# Mutations in a minibinder directed at a Bacteroidota response regulator

Target sequence: MKPQIIKEFSILLVEDDSVANYLATHKLNHLGIENVSCVENGLDALTYIENNTCPDIIFLDINMPIMDGFEFLAEKEANNMCPDSKVVIVTSSLRPCDREKSNEFTSVVDFLEKPLSYPKIEDILLKISLNRVA

Starting binder sequence: GFSKKEKILIEEFVDVLIDEINNGLDPEEVVKAFYKAVKNRKDEKLIKFVEKILKALEKGAPAEEIREAFDEFLAQ

Backbone model:
């Protein structure tokens, strides 16, 4: 057992690429987190959090079809859905305007650039774990 | 060459693959899953890349050799 990450975290991956979801799930499982669910757009993410127990952490891609990540966040916050869920935005490029827009959402705790490597996942999970304990 | 999205996906795949090898695990299941996914996308360049990686793994190639092959393939 390597890092002191909370293994009992429930995680929702919101990512339109099913292969990216598979790889991210594999990495999370390697780190000891088994409660991982995936949806492929913002609308399915809304449906998920309406019909299921709130995830502890949401990894949210901004650029998705049907409903993008910012549209999802706007609906989630307007309806006060899963207010304690921590959102980590994941994007293919870091743009200052997207980072500034992400700060408008109280649930967002970090903003990460792809690729979602093991060190990046470990670092954010440790950060959230430490904040949960404090 | 590969698109930005494809390069990111390949990097995430190789990240998993190298980790599996370094921890003494069998990466074959991950490689087969990725292979199936890229075939569904009609991405012939990715298909050839994954087939090359499978052959290298069957010959017992070390992680460093896999990383070098990956870097070389992406540079094209």

The target was a response regulator from Bacteroidota. Its site comprised a helical face running from Val19 to His30, the nearby Asp16, Asp17 and Ser92, and a stretch from Lys114 to Tyr118. The 76-residue binder met this surface mainly through helix 1, with further contacts from helix 2.

All structures and binding outcomes described here were computed, not measured. Every mutation was made in the binder, and each variant was compared with its parent, the best design up to that point.

## 1. Position 5

Arginine in place of Lys5 left predicted affinity essentially unchanged. The lysine, in helix 1, formed a salt bridge with target Asp16, and the arginine paired with both Asp16 and Asp17. The added pairing brought no evident benefit, perhaps because charges at the edge of an interface are already well solvated. The starting design remained the parent.

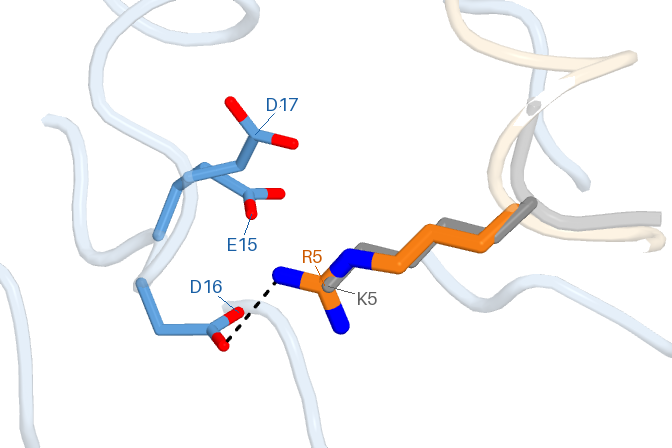
Arginine (orange) in place of binder Lys5 (gray), with target Glu15, Asp16 and Asp17 (blue). Only one of the repeated predictions is pictured each time, with dashes for its possible hydrogen bonds; only those that persist from model to model count as bonds in the text.

## 2. Position 16

Isoleucine in place of Val16 was expected to enhance affinity. The valine, in helix 1, rested against target His26 and Lys27; the isoleucine kept these contacts and also reached Leu23. Its extra carbon probably buried more nonpolar surface. Binder Leu9 and Glu12 gained contacts with target Asp17 and Leu116, respectively, although binder Asp19 lost its hydrogen bond to target Tyr118. This variant became the parent.

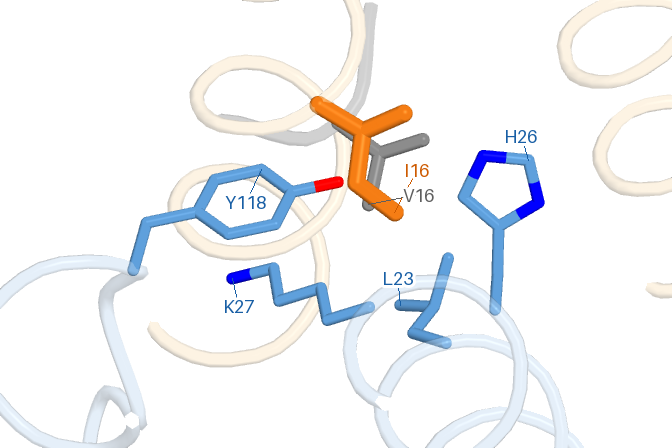
Isoleucine in place of binder Val16, with target Leu23, His26, Lys27 and Tyr118.

## 3. Position 12

Aspartate in place of Glu12 gave a poorer predicted binder. The glutamate, in helix 1, lay against target Pro115 and Leu116 and hydrogen-bonded to the Leu116 backbone, while its own backbone bonded to target Lys27. The aspartate touched Leu23 and Pro115 and formed a salt bridge with Lys27, but made neither of the earlier hydrogen bonds. Binder Asp15 also lost its salt bridge to Lys27 and its contact with target Ser117. The shorter acid appeared to fall short of Leu116 and draw Lys27 away from its former partner. Glu12 was kept.

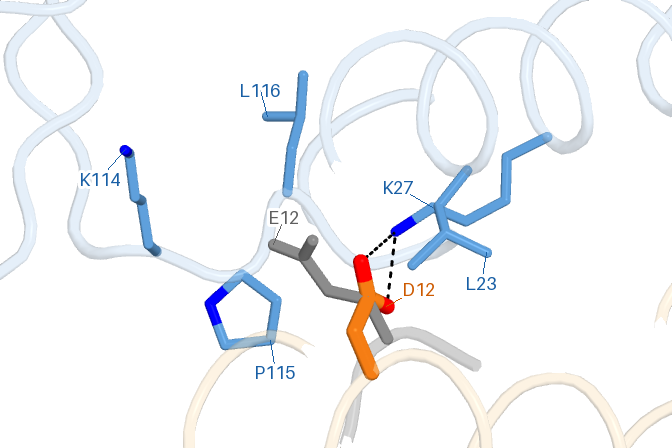
Aspartate in place of binder Glu12, with target Leu23, Lys27, Lys114, Pro115 and Leu116.

## 4. Position 20

Aspartate in place of Glu20 was computed to be favorable. Both acids hydrogen-bonded from helix 1 to target His26, and the shorter one may have done so with less loss of flexibility. Binder Leu9 exchanged its contact with target Asp17 for one with Leu23. In helix 2, binder Ala37 replaced Ala33 against target Tyr22, and binder Val30 left target His26. The new parent carried Ile16 and Asp20.

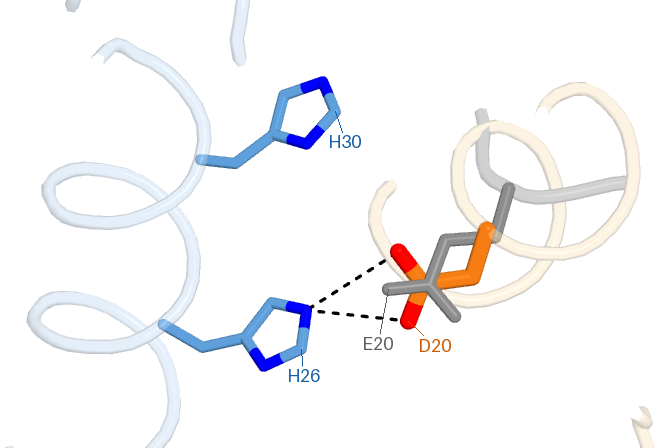
Aspartate in place of binder Glu20, with target His26 and His30.

## 5. Position 15

With glutamate in place of Asp15, the variant was inferior by the score. Like the aspartate, this helix 1 glutamate formed a salt bridge with target Lys27, touched Ser117 and Tyr118, and hydrogen-bonded to the Tyr118 backbone. However, binder Glu12 lost its backbone bond to Lys27 and its close fit against target Leu116, and binder Leu9 left target Leu23. In this setting the extra length may have displaced the helix, at a cost not repaid by a new salt bridge from binder Lys4 to target Glu113. The parent was retained.

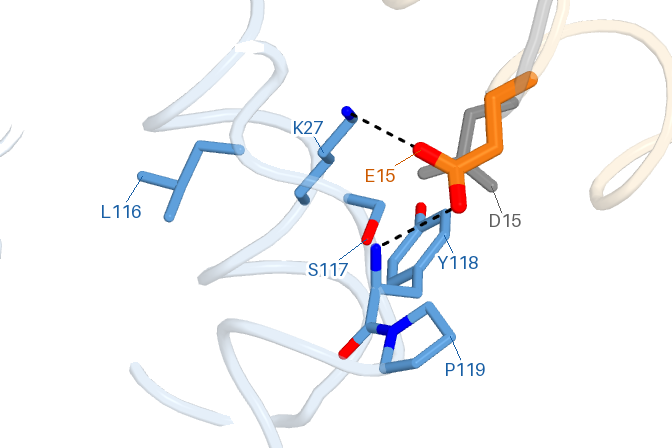
Glutamate in place of binder Asp15, with target Lys27, Leu116, Ser117, Tyr118 and Pro119.

## 6. Positions 8 and 41

Tyrosine in place of Ile8, together with valine in place of Arg41, was expected to reduce affinity greatly. In the parent, Ile8 of helix 1 sat against target Ser92, Lys114 and Pro115, while Arg41 of helix 2 formed a salt bridge with target Asp17 and touched Val19. The variant could not be placed reliably on the target. Crowding by the ring or removal of the charge could have been responsible, and neither mutation was adopted.

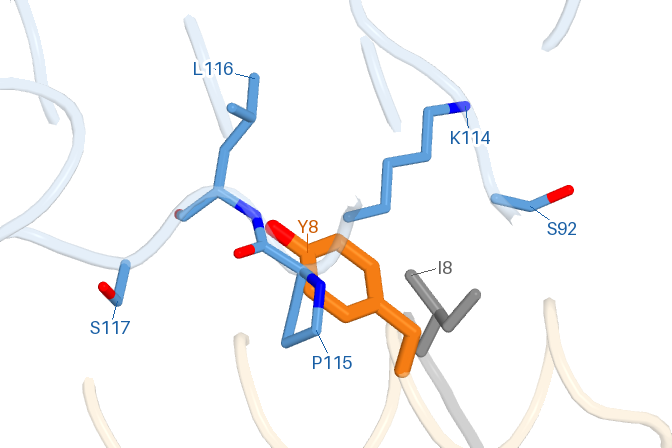
Tyrosine in place of binder Ile8, overlaid on the parent's pose, with target Ser92, Lys114, Pro115, Leu116 and Ser117.

## 7. Positions 8 and 33

Threonine in place of Ile8 and glutamate in place of Ala33 were together computed to be about neutral. The threonine stayed against target Lys114 and Pro115 but no longer reached Ser92. Position 33, in helix 2, only grazed target Tyr22 with either side chain. Threonine shares the branched shape of isoleucine, which may explain the tolerance, although offsetting effects could not be excluded. The parent was unchanged.

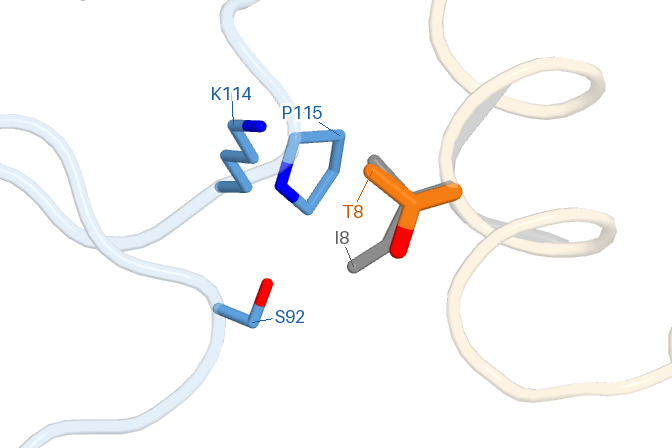
Threonine in place of binder Ile8, with target Ser92, Lys114 and Pro115.

## 8. Position 12

Glutamine in place of Glu12 produced a much poorer predicted binder. The amide touched target Leu23 and Pro115, but the hydrogen bonds to the Leu116 backbone and Lys27 were gone. Binder Leu9 and Phe13 also left Leu23, and binder Asp19 fitted less closely against target His30, while helix 2 gained some contacts. Because glutamine is nearly the same size as glutamate, the result suggested that the charged carboxylate itself mattered. Glu12 stayed.

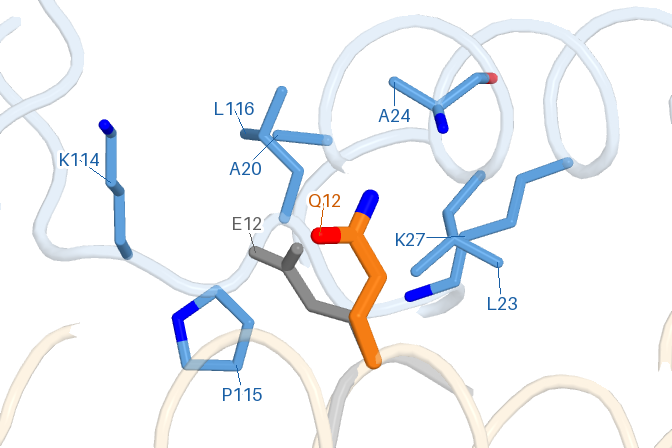
Glutamine in place of binder Glu12, with target Ala20, Leu23, Ala24, Lys27, Lys114, Pro115 and Leu116.

## 9. Positions 5 and 41

Phenylalanine in place of Lys5, combined with asparagine in place of Arg41, was computed to be highly unfavorable. In the parent, both basic residues met target Asp17, the lysine by simple contact and the arginine through a salt bridge. No dependable binding arrangement emerged for the variant. Removing positive charge beside this acidic loop was a plausible cause, but the two mutations could not be judged separately. Both were discarded.

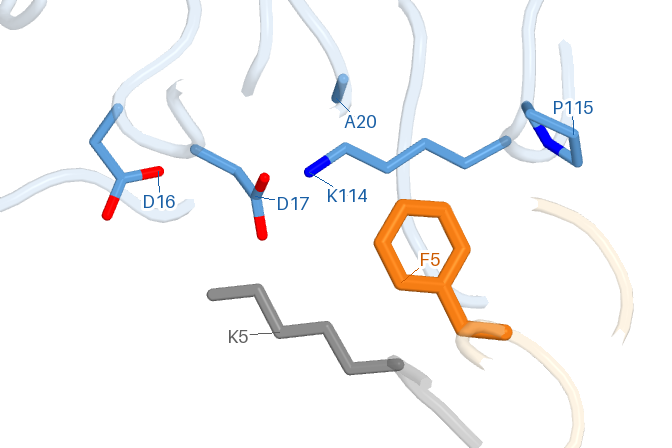
Phenylalanine in place of binder Lys5, with target Asp16, Asp17, Ala20, Lys114 and Pro115.

## 10. Position 20

Phenylalanine in place of Asp20 was far inferior by the score. The ring leaned against target His26 but could not replace the aspartate's hydrogen bond. Binder Ile16 and Phe34 gained contacts with target Tyr118 and Val19, respectively, and binder Ala37 left target Tyr22. His26 thus seemed better served by a polar partner than by added nonpolar bulk. Asp20 was retained.

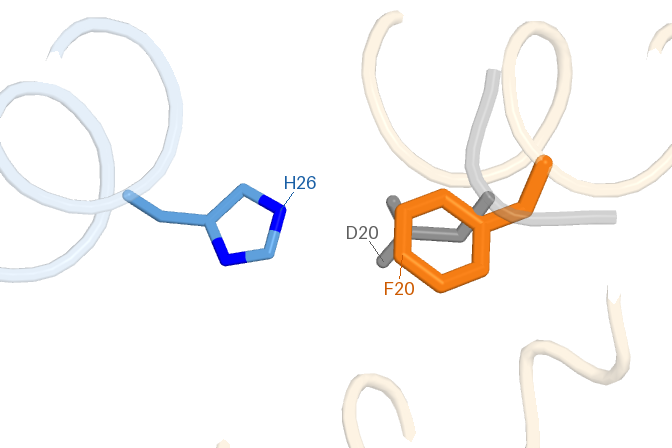
Phenylalanine in place of binder Asp20, with target His26.

## 11. Position 8

A large reduction in affinity was expected for lysine in place of Ile8. The isoleucine had fitted against target Ser92, Lys114 and Pro115, whereas the variant had no trustworthy modelled position on the target. A long, positive side chain would probably be costly to bury there, particularly beside Lys114. Ile8 was kept.

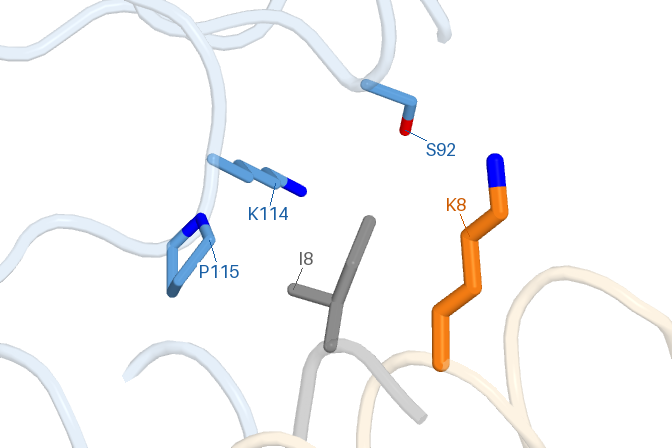
Lysine in place of binder Ile8, with target Ser92, Lys114 and Pro115.

## 12. Position 19

Threonine in place of Asp19 was about level with the parent by the score. This helix 1 position remained against target His30 and Tyr118, although the hydrogen bond to His30 disappeared. That bond apparently contributed little in this parent, or the threonine's methyl group compensated for it. The mutation was not adopted.

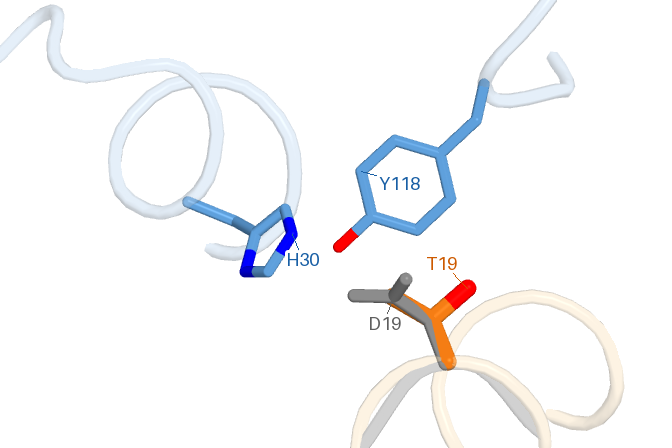
Threonine in place of binder Asp19, with target His30 and Tyr118.

## 13. Position 11

Lysine in place of Glu11 made the design a far poorer predicted binder. Both side chains touched target Pro115 from helix 1, so the direct contact did not explain the result. Binder Glu12 lost its backbone bond to target Lys27, and binder Asp15 left target Ser117, while binder Phe34 gained a contact with target Val19. The charge reversal may have been unwelcome on a surface bearing Lys27 and Lys114. The parent stood.

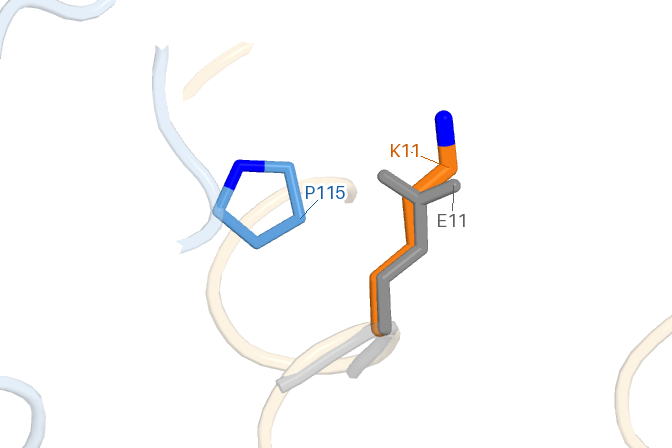
Lysine in place of binder Glu11, with target Pro115.

## 14. Position 12

Tyrosine in place of Glu12 was computed to be strongly unfavorable. The ring touched target Leu23, Ala24, Lys27, Pro115 and Leu116, and the hydrogen bond to the Leu116 backbone was preserved. However, the binder's backbone bond to Lys27 was lost, and binder Leu9 and Phe13 left Leu23. Broader contact evidently did not substitute for glutamate, whose combination of charge and reach none of the three replacements matched. Glu12 was again retained.

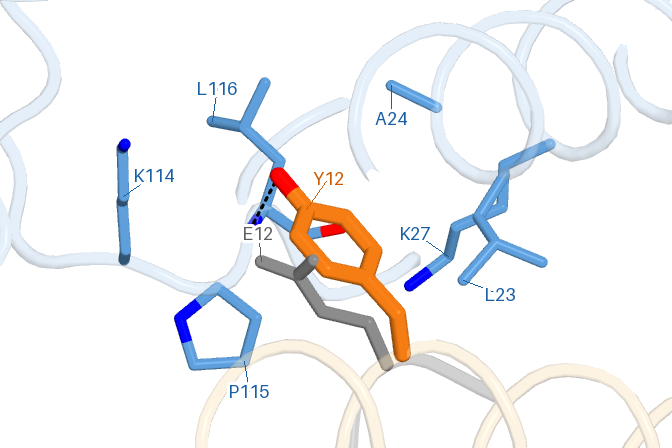
Tyrosine in place of binder Glu12, with target Leu23, Ala24, Lys27, Lys114, Pro115 and Leu116.

## 15. Positions 15 and 19

Glutamate in place of both Asp15 and Asp19 gave a better predicted binder. Glu15 kept the salt bridge to target Lys27 and the hydrogen bond to the Tyr118 backbone. Glu19 kept the hydrogen bond to target His30 and still lay against Tyr118. Binder Phe34 gained a contact with target Tyr22, and binder Lys5 left target Asp17.

Glu15 alone had been unfavorable in the same parent, but this time binder Leu9 and Glu12 held their contacts. Lengthening both acids, one helical turn apart, may have preserved the seating of the helix. Glu19 was not tested alone, so the gain could be assigned only to the pair. This variant became the parent.

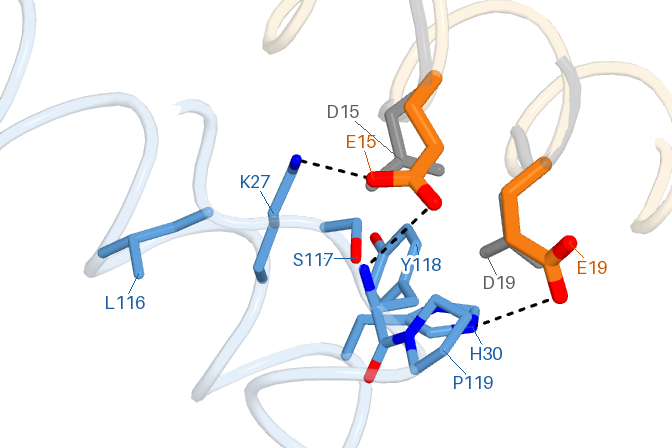
Glutamates in place of binder Asp15 and Asp19, with target Lys27, His30, Leu116, Ser117, Tyr118 and Pro119.

## 16. Position 37

Leucine in place of Ala37 was expected to reduce affinity sharply. The alanine, in helix 2, touched target Tyr22, whereas the leucine met Val19. Binder Phe34 lost target Tyr22, Leu9 lost target Leu23, and Glu12 lost its backbone bond to target Lys27, although binder Lys5 formed a salt bridge with target Asp17. The larger side chain probably acted as a wedge that disturbed both helices. Ala37 was kept.

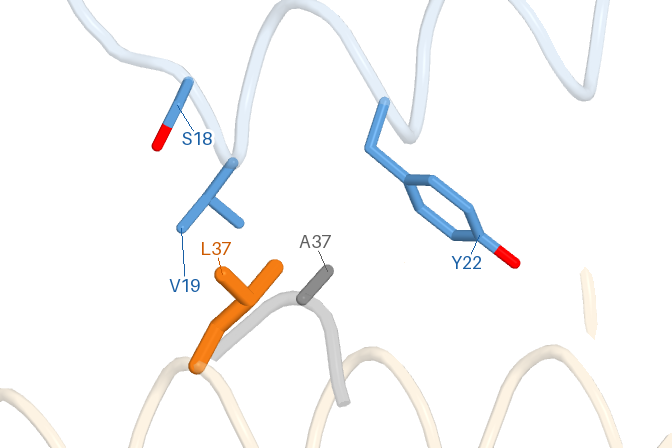
Leucine in place of binder Ala37, with target Ser18, Val19 and Tyr22.

## Final design and preferences of the site

Final binder sequence: GFSKKEKILIEEFVEILIEDINNGLDPEEVVKAFYKAVKNRKDEKLIKFVEKILKALEKGAPAEEIREAFDEFLAQ

The best design was variant 15, which differed from the start by Glu15, Ile16, Glu19 and Asp20, all in helix 1. It was a far better predicted binder than the starting design, and its interface was modelled with confidence.

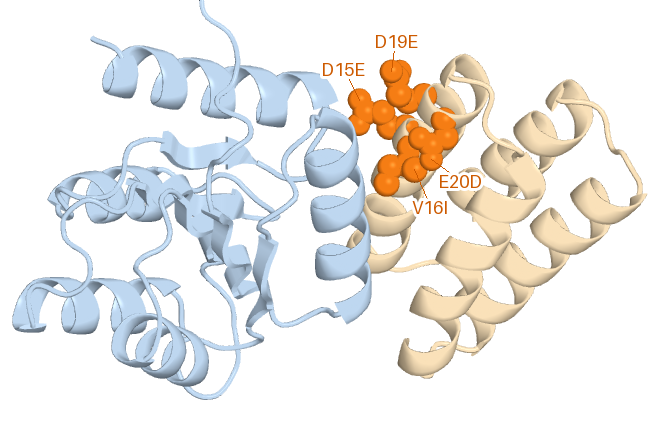
The final complex, with the target in pale blue, the binder in pale orange and the mutated side chains as orange spheres.

The predictions favored a nonpolar center, with binder Leu9, Phe13, Ile16 and Phe34 gathered around target Leu23. They also favored a compact, branched residue at binder position 8, against target Pro115, and a small one at position 37, beside target Tyr22.

Around this center they favored acids of particular lengths. Binder Glu12, bonded to the target's Leu116 backbone, tolerated none of the replacements tried. Glutamate was preferred to lysine at position 11, aspartate suited position 20 opposite target His26, and glutamates at 15 and 19 together served target Lys27, His30 and Tyr118. Binder Arg41 offered a positive partner for target Asp17, although its contribution was never isolated.

The changes to avoid, according to the predictions, were positive charge at binder positions 8 and 11, aromatic rings at 12 and 20, added bulk at 37, and lengthening the acid at 15 on its own.